The starting design is a 71-residue minibinder that lays its third helix against Drosophila thioredoxin-1, across a surface made of loops and part of a helix. All structures and binding effects described here come from computational prediction, not from laboratory measurement.

Target sequence: MAAMQKKVIIVDSKSYFDKLIDDAGTNKYVLVEFFATWCGPCAMIGPRLEQLASDYFGRMLVLKIDVDENEDLAVQYEVNSMPTFLIIKNRVTLIQFVGGNVERVVSTVEKFVGKVEDSKEHKSKEGGASSATVPKLER

Starting binder sequence: QRFIETREELEMFLREFVRREGLRVSEEEFRYGLGVAFEAARRRGSRFSPEQNAWYSRLMFKQGVKEYRAQ

Predicted starting complex, target first:
Amino acid sequence: MAAMQKKVIIVDSKSYFDKLIDDAGTNKYVLVEFFATWCGPCAMIGPRLEQLASDYFGRMLVLKIDVDENEDLAVQYEVNSMPTFLIIKNRVTLIQFVGGNVERVVSTVEKFVGKVEDSKEHKSKEGGASSATVPKLER
Amino acid sequence: QRFIETREELEMFLREFVRREGLRVSEEEFRYGLGVAFEAARRRGSRFSPEQNAWYSRLMFKQGVKEYRAQ
Repeated sequence: MAAMQKKVIIVDSKSYFDKLIDDAGTNKYVLVEFFATWCGPCAMIGPRLEQLASDYFGRMLVLKIDVDENEDLAVQYEVNSMPTFLIIKNRVTLIQFVGGNVERVVSTVEKFVGKVEDSKEHKSKEGGASSATVPKLER
Repeated sequence: QRFIETREELEMFLREFVRREGLRVSEEEFRYGLGVAFEAARRRGSRFSPEQNAWYSRLMFKQGVKEYRAQ
């Protein structure tokens, strides 16, 4: 609800994960981090993940999956090191990569989902794409 | 490409893991799981931390035991 609420979702089971992916459907991207509590780089990226979840609220879900609590998911996605990230849309994994470099995570989100400022400004460019730069306004 | 240095060291690690967790694993299941874990670590190759290598070894060992039981 408020901006002070945590937006990153902690996944505690495969069934909950599957429900979240289904709920996101075609409407939202899903950023997933596989992590472990003993993984230093994982801990360091946590605050940035919260910021991403907040900045992209409504456009992207951000999930964290503890590999020690979700071994079935770690096996399913062939996770062999942490942190591992996925971006999912429409139940399809668009990219999977390893690394604790927050800049790579941010740039990857921007590549697939778009920049933060896109969500701040309503995309008034939808529709109206007839030939010759015809403005959709007024008309 | 470094593993837990040798198969023998991995075996010692996994026997302690089984003991600490109270896992009920037959010798045949253990040997199969050890083989799976060793091959997974070797194929992965590793510049990863000892903690990540240990985690992966335990994960793949348990997968191997599960595979054995499913046969």

On that third helix, Trp55 nestles among the target's Trp38, Val67, Val79, Asn80 and Met82. Binder Gln52 touches target Trp38, Ser81 and Met82 and hydrogen-bonds to the Met82 backbone, while binder Glu51 leans on Trp38. Farther along, the binder's Leu59 meets target Glu71 and Val75, its Lys62 forms a salt bridge with Glu71, and its Gln63 touches Val75. Binder Tyr56 and, from the second helix, Arg44 both contact target Asn80, and Phe48, in a binder loop, rests on target Ser81.

Q: The first step changes glutamate 51 to leucine and tryptophan 55 to leucine. Would this variant bind more weakly than the starting design, or more strongly?

A: More weakly, the prediction says. The binder adopts a different pose, with Leu51 reaching beyond target Trp38 to Asn80, Ser81 and Met82. Leu55 keeps only target Val67 of the tryptophan's partners. Losing the broad indole ring is a plausible cause, though the two replacements cannot be separated.

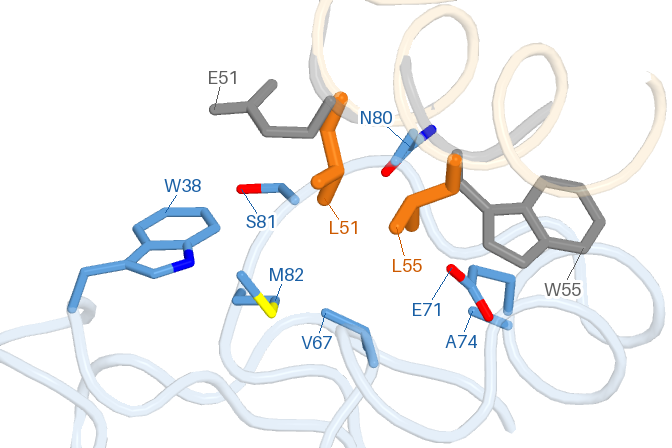
Leucines 51 and 55 (orange) and the old side chains (gray, laid onto the new pose) are shown with target residues (blue) including Trp38, Val67 and Met82. Here and below, any dashes link polar atoms that lie close in one sampled model; the text goes by what most predictions agree on, which may be fewer bonds.

Q: How does leucine 59 to tyrosine alter the interaction with the target?

A: The predicted interaction is greatly diminished. Leucine fits against Glu71 and Val75 on the target's helix, whereas the tyrosine variant cannot be placed reliably. A long, rigid ring may be too much for this spot.

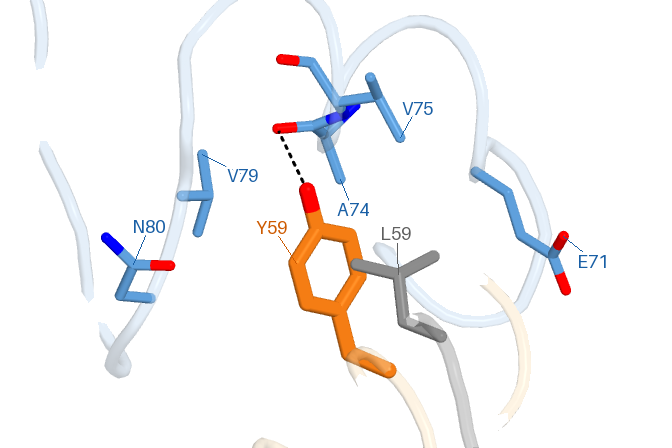
Leucine 59 to tyrosine, near target Glu71, Ala74 and Val75.

Q: Does pairing glutamine 52 to isoleucine with lysine 62 to isoleucine improve binding, or is it a liability?

A: It's a serious predicted liability, and no dependable pose emerges. Isoleucine's hydrocarbon side chain can supply neither glutamine's hydrogen bond to the target's Met82 backbone nor lysine's salt bridge to target Glu71. Either loss could contribute.

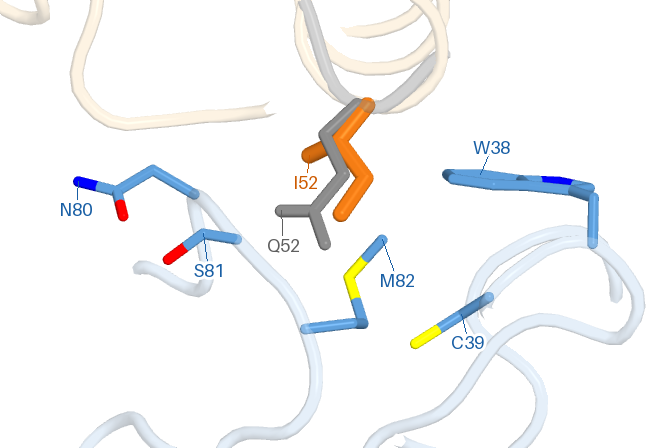
Glutamine 52 to isoleucine, laid onto the earlier pose beside target Trp38, Ser81 and Met82.

Q: Does arginine 44 to valine damage binding to the target?

A: It doesn't; predicted binding improves. This second-helix position gives up a hydrogen bond to the backbone of target Asn80 but stays in contact with that residue. Compact valine may provide the contact without the cost of pinning down a long, charged side chain. Val44 joins the running best.

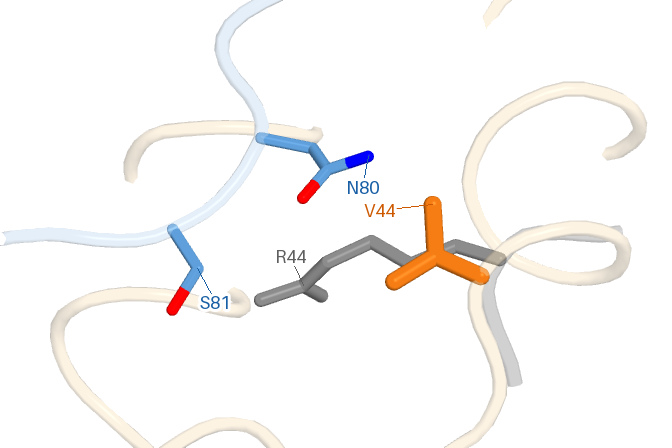
Arginine 44 to valine, beside target Asn80 and Ser81.

Q: Does glutamine 52 to tyrosine weaken binding?

A: Yes, it is predicted to, and greatly. In the running best, glutamine hydrogen-bonds to target Ser81 and the Met82 backbone. Tyrosine bonds to the target's Asn80 backbone instead, and binder Trp55 loses target Val79 and Asn80 while gaining Ala74. The larger ring seems to unseat its neighbour.

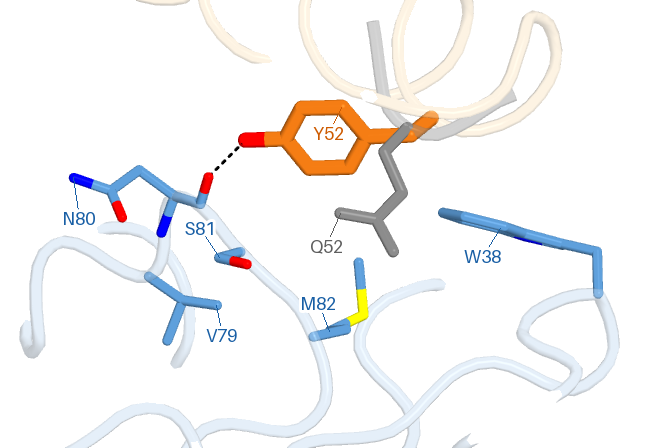
Glutamine 52 to tyrosine, among target Trp38, Asn80, Ser81 and Met82.

Q: For binding, is methionine 12 to glutamate with phenylalanine 48 to alanine an upgrade or a downgrade?

A: A predicted upgrade. Position 12, on the binder's first helix, has no lasting contact with the target before or after, and alanine in the loop gives up phenylalanine's contact with target Ser81. The contacts do not explain the gain. Both replacements are carried forward.

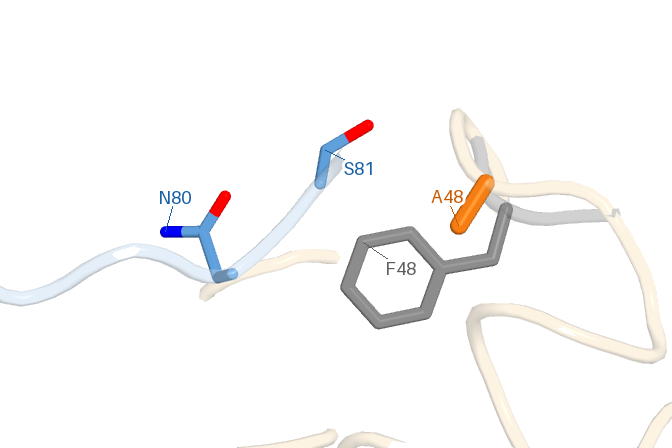
Phenylalanine 48 to alanine, near target Asn80 and Ser81.

Q: With glutamate 51 to tyrosine and lysine 62 to histidine, would the binder hold more weakly than the running best, or more strongly?

A: Far more weakly, by prediction. The original residues touch target Trp38 and pair with target Glu71, respectively, while the variant has no trustworthy placement. Histidine, shorter and mostly uncharged, is probably a poor salt-bridge partner, but the bulky tyrosine may share the blame.

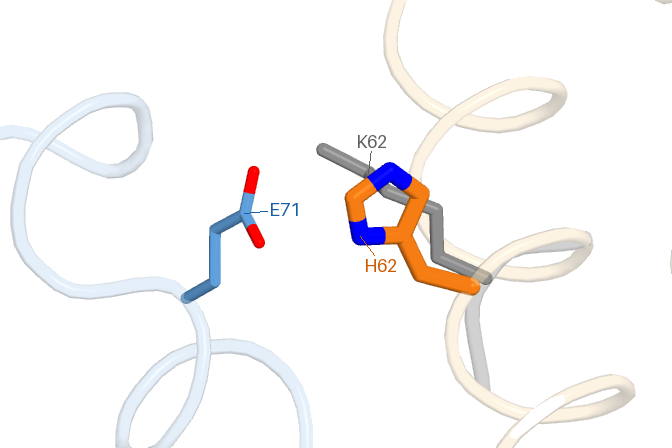
Lysine 62 to histidine, with target Glu71.

Q: What do tryptophan 55 to isoleucine and leucine 59 to asparagine do to the interaction?

A: They sharply diminish it in the model, leaving the pose uncertain. Tryptophan spans the target from Trp38 to Asn80, and leucine covers target Val75. Shrinking one and making the other polar presumably strips much of the hydrophobic centre from the interface.

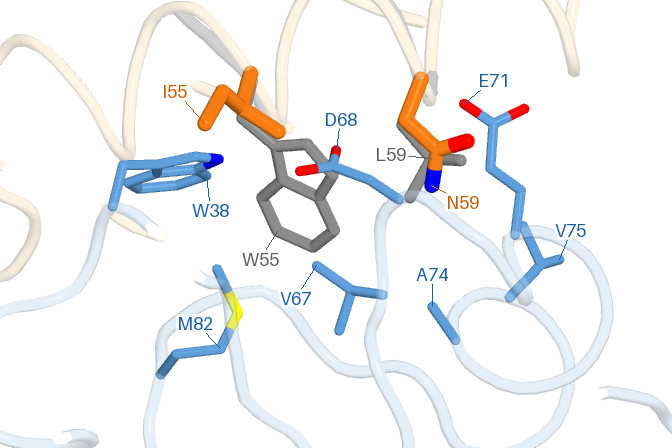
Isoleucine 55 and asparagine 59, laid onto the earlier pose near target Trp38, Val67, Glu71 and Val75.

Q: Does arginine 47 to phenylalanine, together with tyrosine 56 to phenylalanine, improve binding, or is it a liability?

A: It improves predicted binding. In the binder's loop, Phe47 grazes target Asn80, where arginine has no regular contact. Phe56 rests on Asn80 just as tyrosine does, so the hydroxyl appears dispensable. A less polar surface around Asn80 may help, though neither replacement can be credited alone. Both enter the running best.

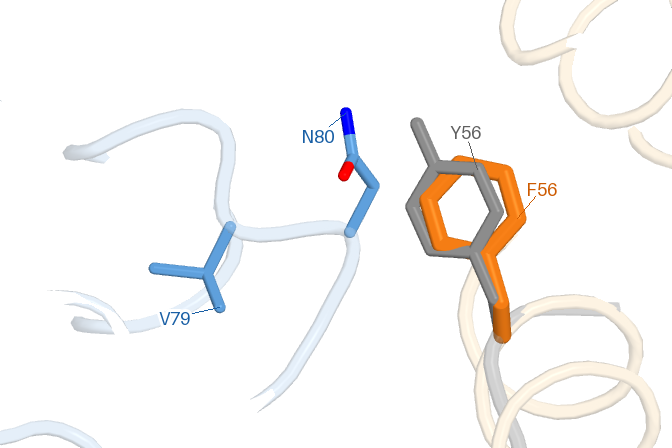
Tyrosine 56 to phenylalanine, beside target Val79 and Asn80.

Q: Is binding damaged by changing phenylalanine 56 to isoleucine?

A: It is; computed binding suffers badly. Isoleucine still touches target Asn80, and binder Trp55 picks up target Ala74, so the contacts say little about why. Perhaps a flat ring, which tyrosine and phenylalanine share, covers Asn80 better than a branched chain.

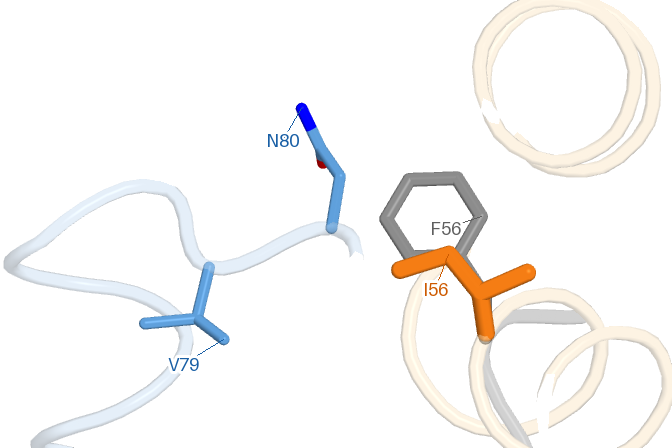
Phenylalanine 56 to isoleucine, beside target Val79 and Asn80.

Q: Does glutamine 52 to histidine weaken binding?

A: No, predicted binding looks about the same. Histidine stays against target Trp38 and Ser81 and keeps the hydrogen bond to the Met82 backbone, though not the one to Ser81. A ring nitrogen can apparently stand in for glutamine's amide. The running best keeps Gln52.

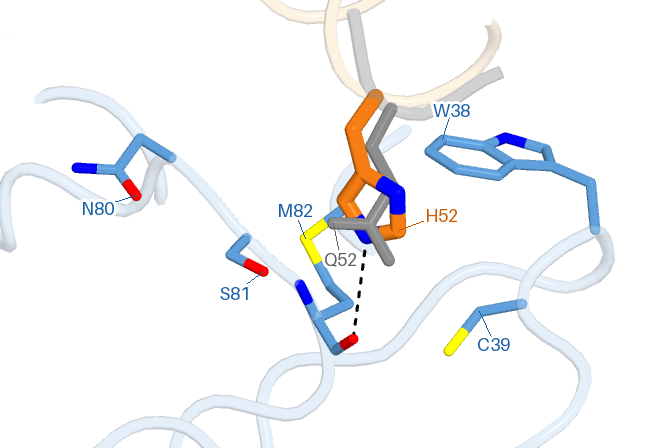
Glutamine 52 to histidine, with target Trp38, Ser81 and Met82.

Q: Is valine 44 to glycine plus glutamine 52 to glutamate an upgrade or a downgrade?

A: A steep downgrade in predicted binding. Gly44 only brushes target Asn80, while Glu52 retains glutamine's contacts, hydrogen bonds included, and binder Trp55 gains target Ala74. Glycine may loosen the second helix, or a partly buried glutamate charge may be costly; this step cannot tell which.

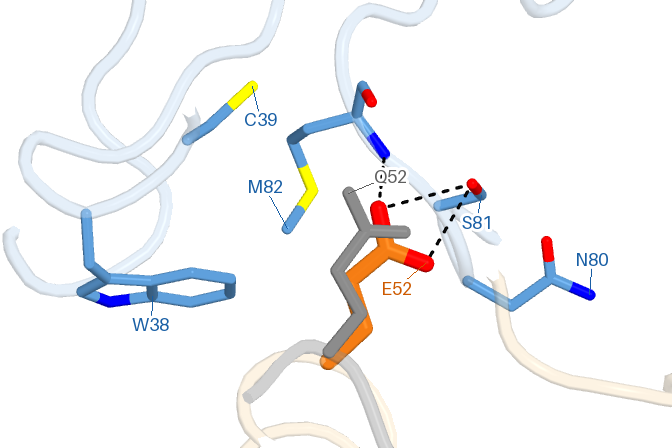
Glutamine 52 to glutamate, with target Trp38, Ser81 and Met82.

Q: Would the glutamate 51 to valine variant bind more weakly than the running best, or more strongly?

A: Probably neither; the two are predicted to be roughly equal. Valine leans on target Trp38 as glutamate does, which suggests that this contact needs no negative charge. Glu51 stays.

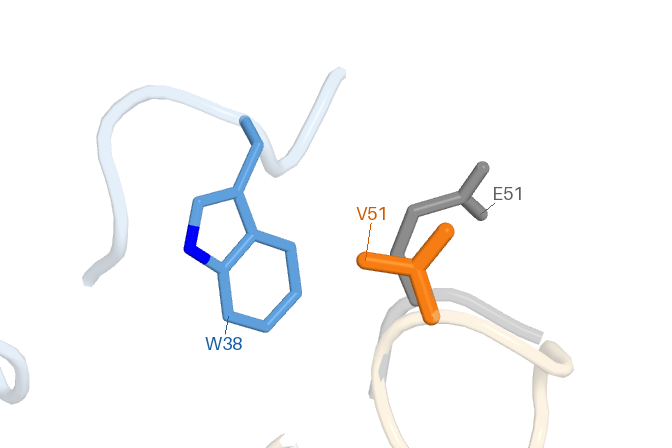
Glutamate 51 to valine, beside target Trp38.

Q: How do glutamate 51 to lysine and leucine 59 to arginine alter the interaction?

A: The modelled interaction is much diminished, with no convincing pose. The charge beside target Trp38 is reversed, and a long, positive side chain replaces the leucine against target Glu71 and Val75. Although Glu71 might seem a natural partner for arginine, nonpolar fit may matter more here. Lys51 could also contribute.

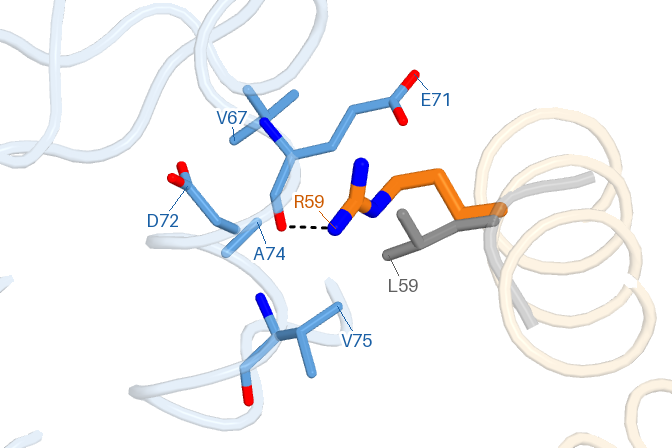
Leucine 59 to arginine, near target Glu71, Ala74 and Val75.

Q: Does glutamine 52 to isoleucine, on its own, improve binding, or is it a liability?

A: It's a predicted liability. Isoleucine still touches target Trp38 and Ser81 but forms no hydrogen bond to Ser81 or the Met82 backbone. Since histidine gives up the Ser81 bond at no apparent cost, the backbone bond looks the more valuable.

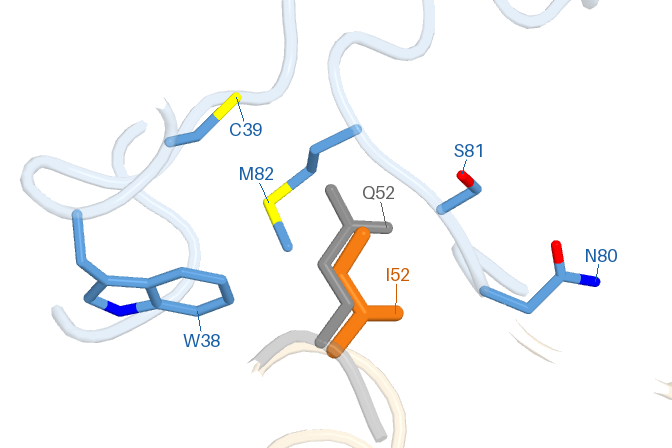
Glutamine 52 to isoleucine, with target Trp38, Ser81 and Met82.

Q: Does phenylalanine 47 to aspartate damage binding?

A: It does; predicted binding suffers heavily. The loop's light touch on target Asn80 disappears, the pose shifts, and binder Val44 loses Asn80 too. Position 47 may help seat this side of the binder in a way that a short, negatively charged side chain cannot.

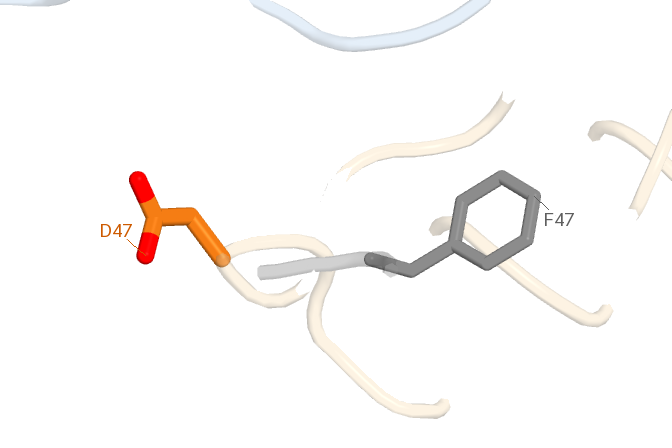
Phenylalanine 47 to aspartate, with the old binder laid onto the new pose and no target residue near enough to draw.

Q: Do arginine 43 to lysine and glutamine 63 to histidine weaken binding?

A: Yes, by a wide predicted margin. Position 43, on the binder's second helix, makes no consistent target contact in either form. His63 keeps glutamine's contact with target Val75 and also touches and hydrogen-bonds to target Glu71. These contacts leave the loss unexplained, and show that an added hydrogen bond guarantees nothing.

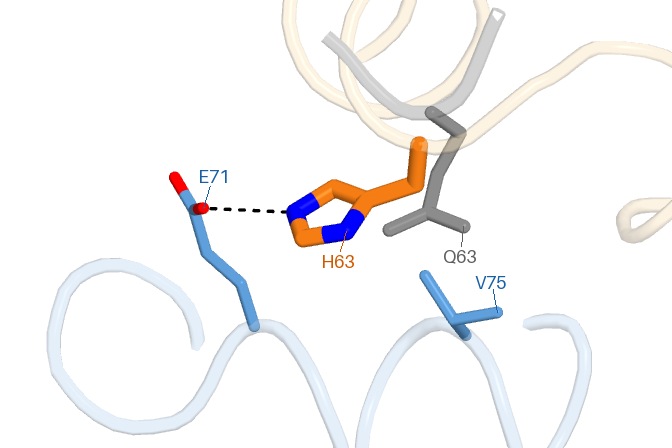
Glutamine 63 to histidine, beside target Glu71 and Val75.

Q: For binding, is valine 44 to isoleucine with tryptophan 55 to methionine an upgrade or a downgrade?

A: A large predicted downgrade, without a reliable pose. In the running best, Val44 touches target Asn80, and Trp55 supplements its broad packing with a hydrogen bond to target Asp68. Flexible methionine lacks both the flat ring and its hydrogen-bond donor, a likely cause, although Ile44 is not tested separately.

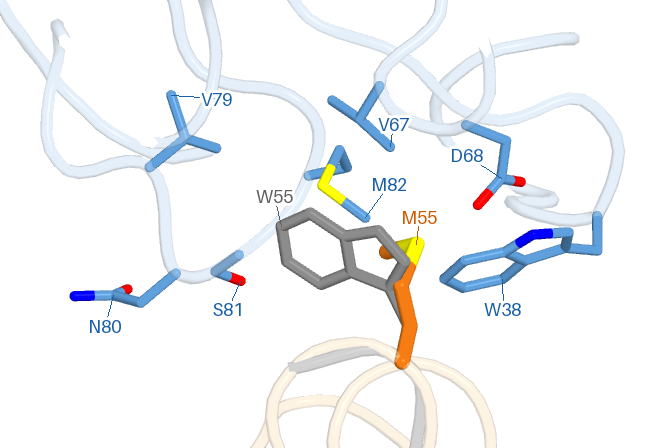
Tryptophan 55 to methionine, laid onto the earlier pose among target Trp38, Val67, Asp68 and Met82.

The best design overall combines methionine 12 to glutamate, arginine 44 to valine, arginine 47 to phenylalanine, phenylalanine 48 to alanine and tyrosine 56 to phenylalanine. It is predicted to bind far better than the start, with a confidently modelled interface.

Final binder sequence: QRFIETREELEEFLREFVRREGLRVSEEEFRYGLGVAFEAARRVGSFASPEQNAWFSRLMFKQGVKEYRAQ

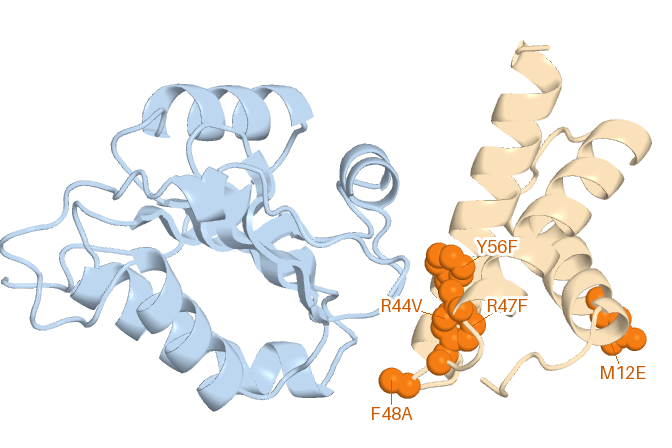
The final complex, with the target pale blue, the binder pale orange and the side chains that differ from the start as orange spheres.

The predictions favor a binder whose third helix carries the interface. At its centre they favor tryptophan at 55, spread over target Trp38, Val67, Val79, Asn80 and Met82, and leucine at 59 against target Glu71 and Val75. Every variant that changes either fares worse, though Trp55 is only ever replaced alongside another residue. Binder position 52 does best with a modest, neutral side chain that hydrogen-bonds to the target's Met82 backbone, such as glutamine or histidine. Around target Asn80, the preferred binder residues are an aromatic ring at 56, compact valine at 44 and phenylalanine at 47.

Binder Lys62, opposite target Glu71, and Gln63 seem worth keeping, on the evidence of paired replacements only, while position 51 accepts valine as readily as glutamate. The predictions argue against tyrosine at 52 or 59, isoleucine at 52 or 56, and aspartate at 47.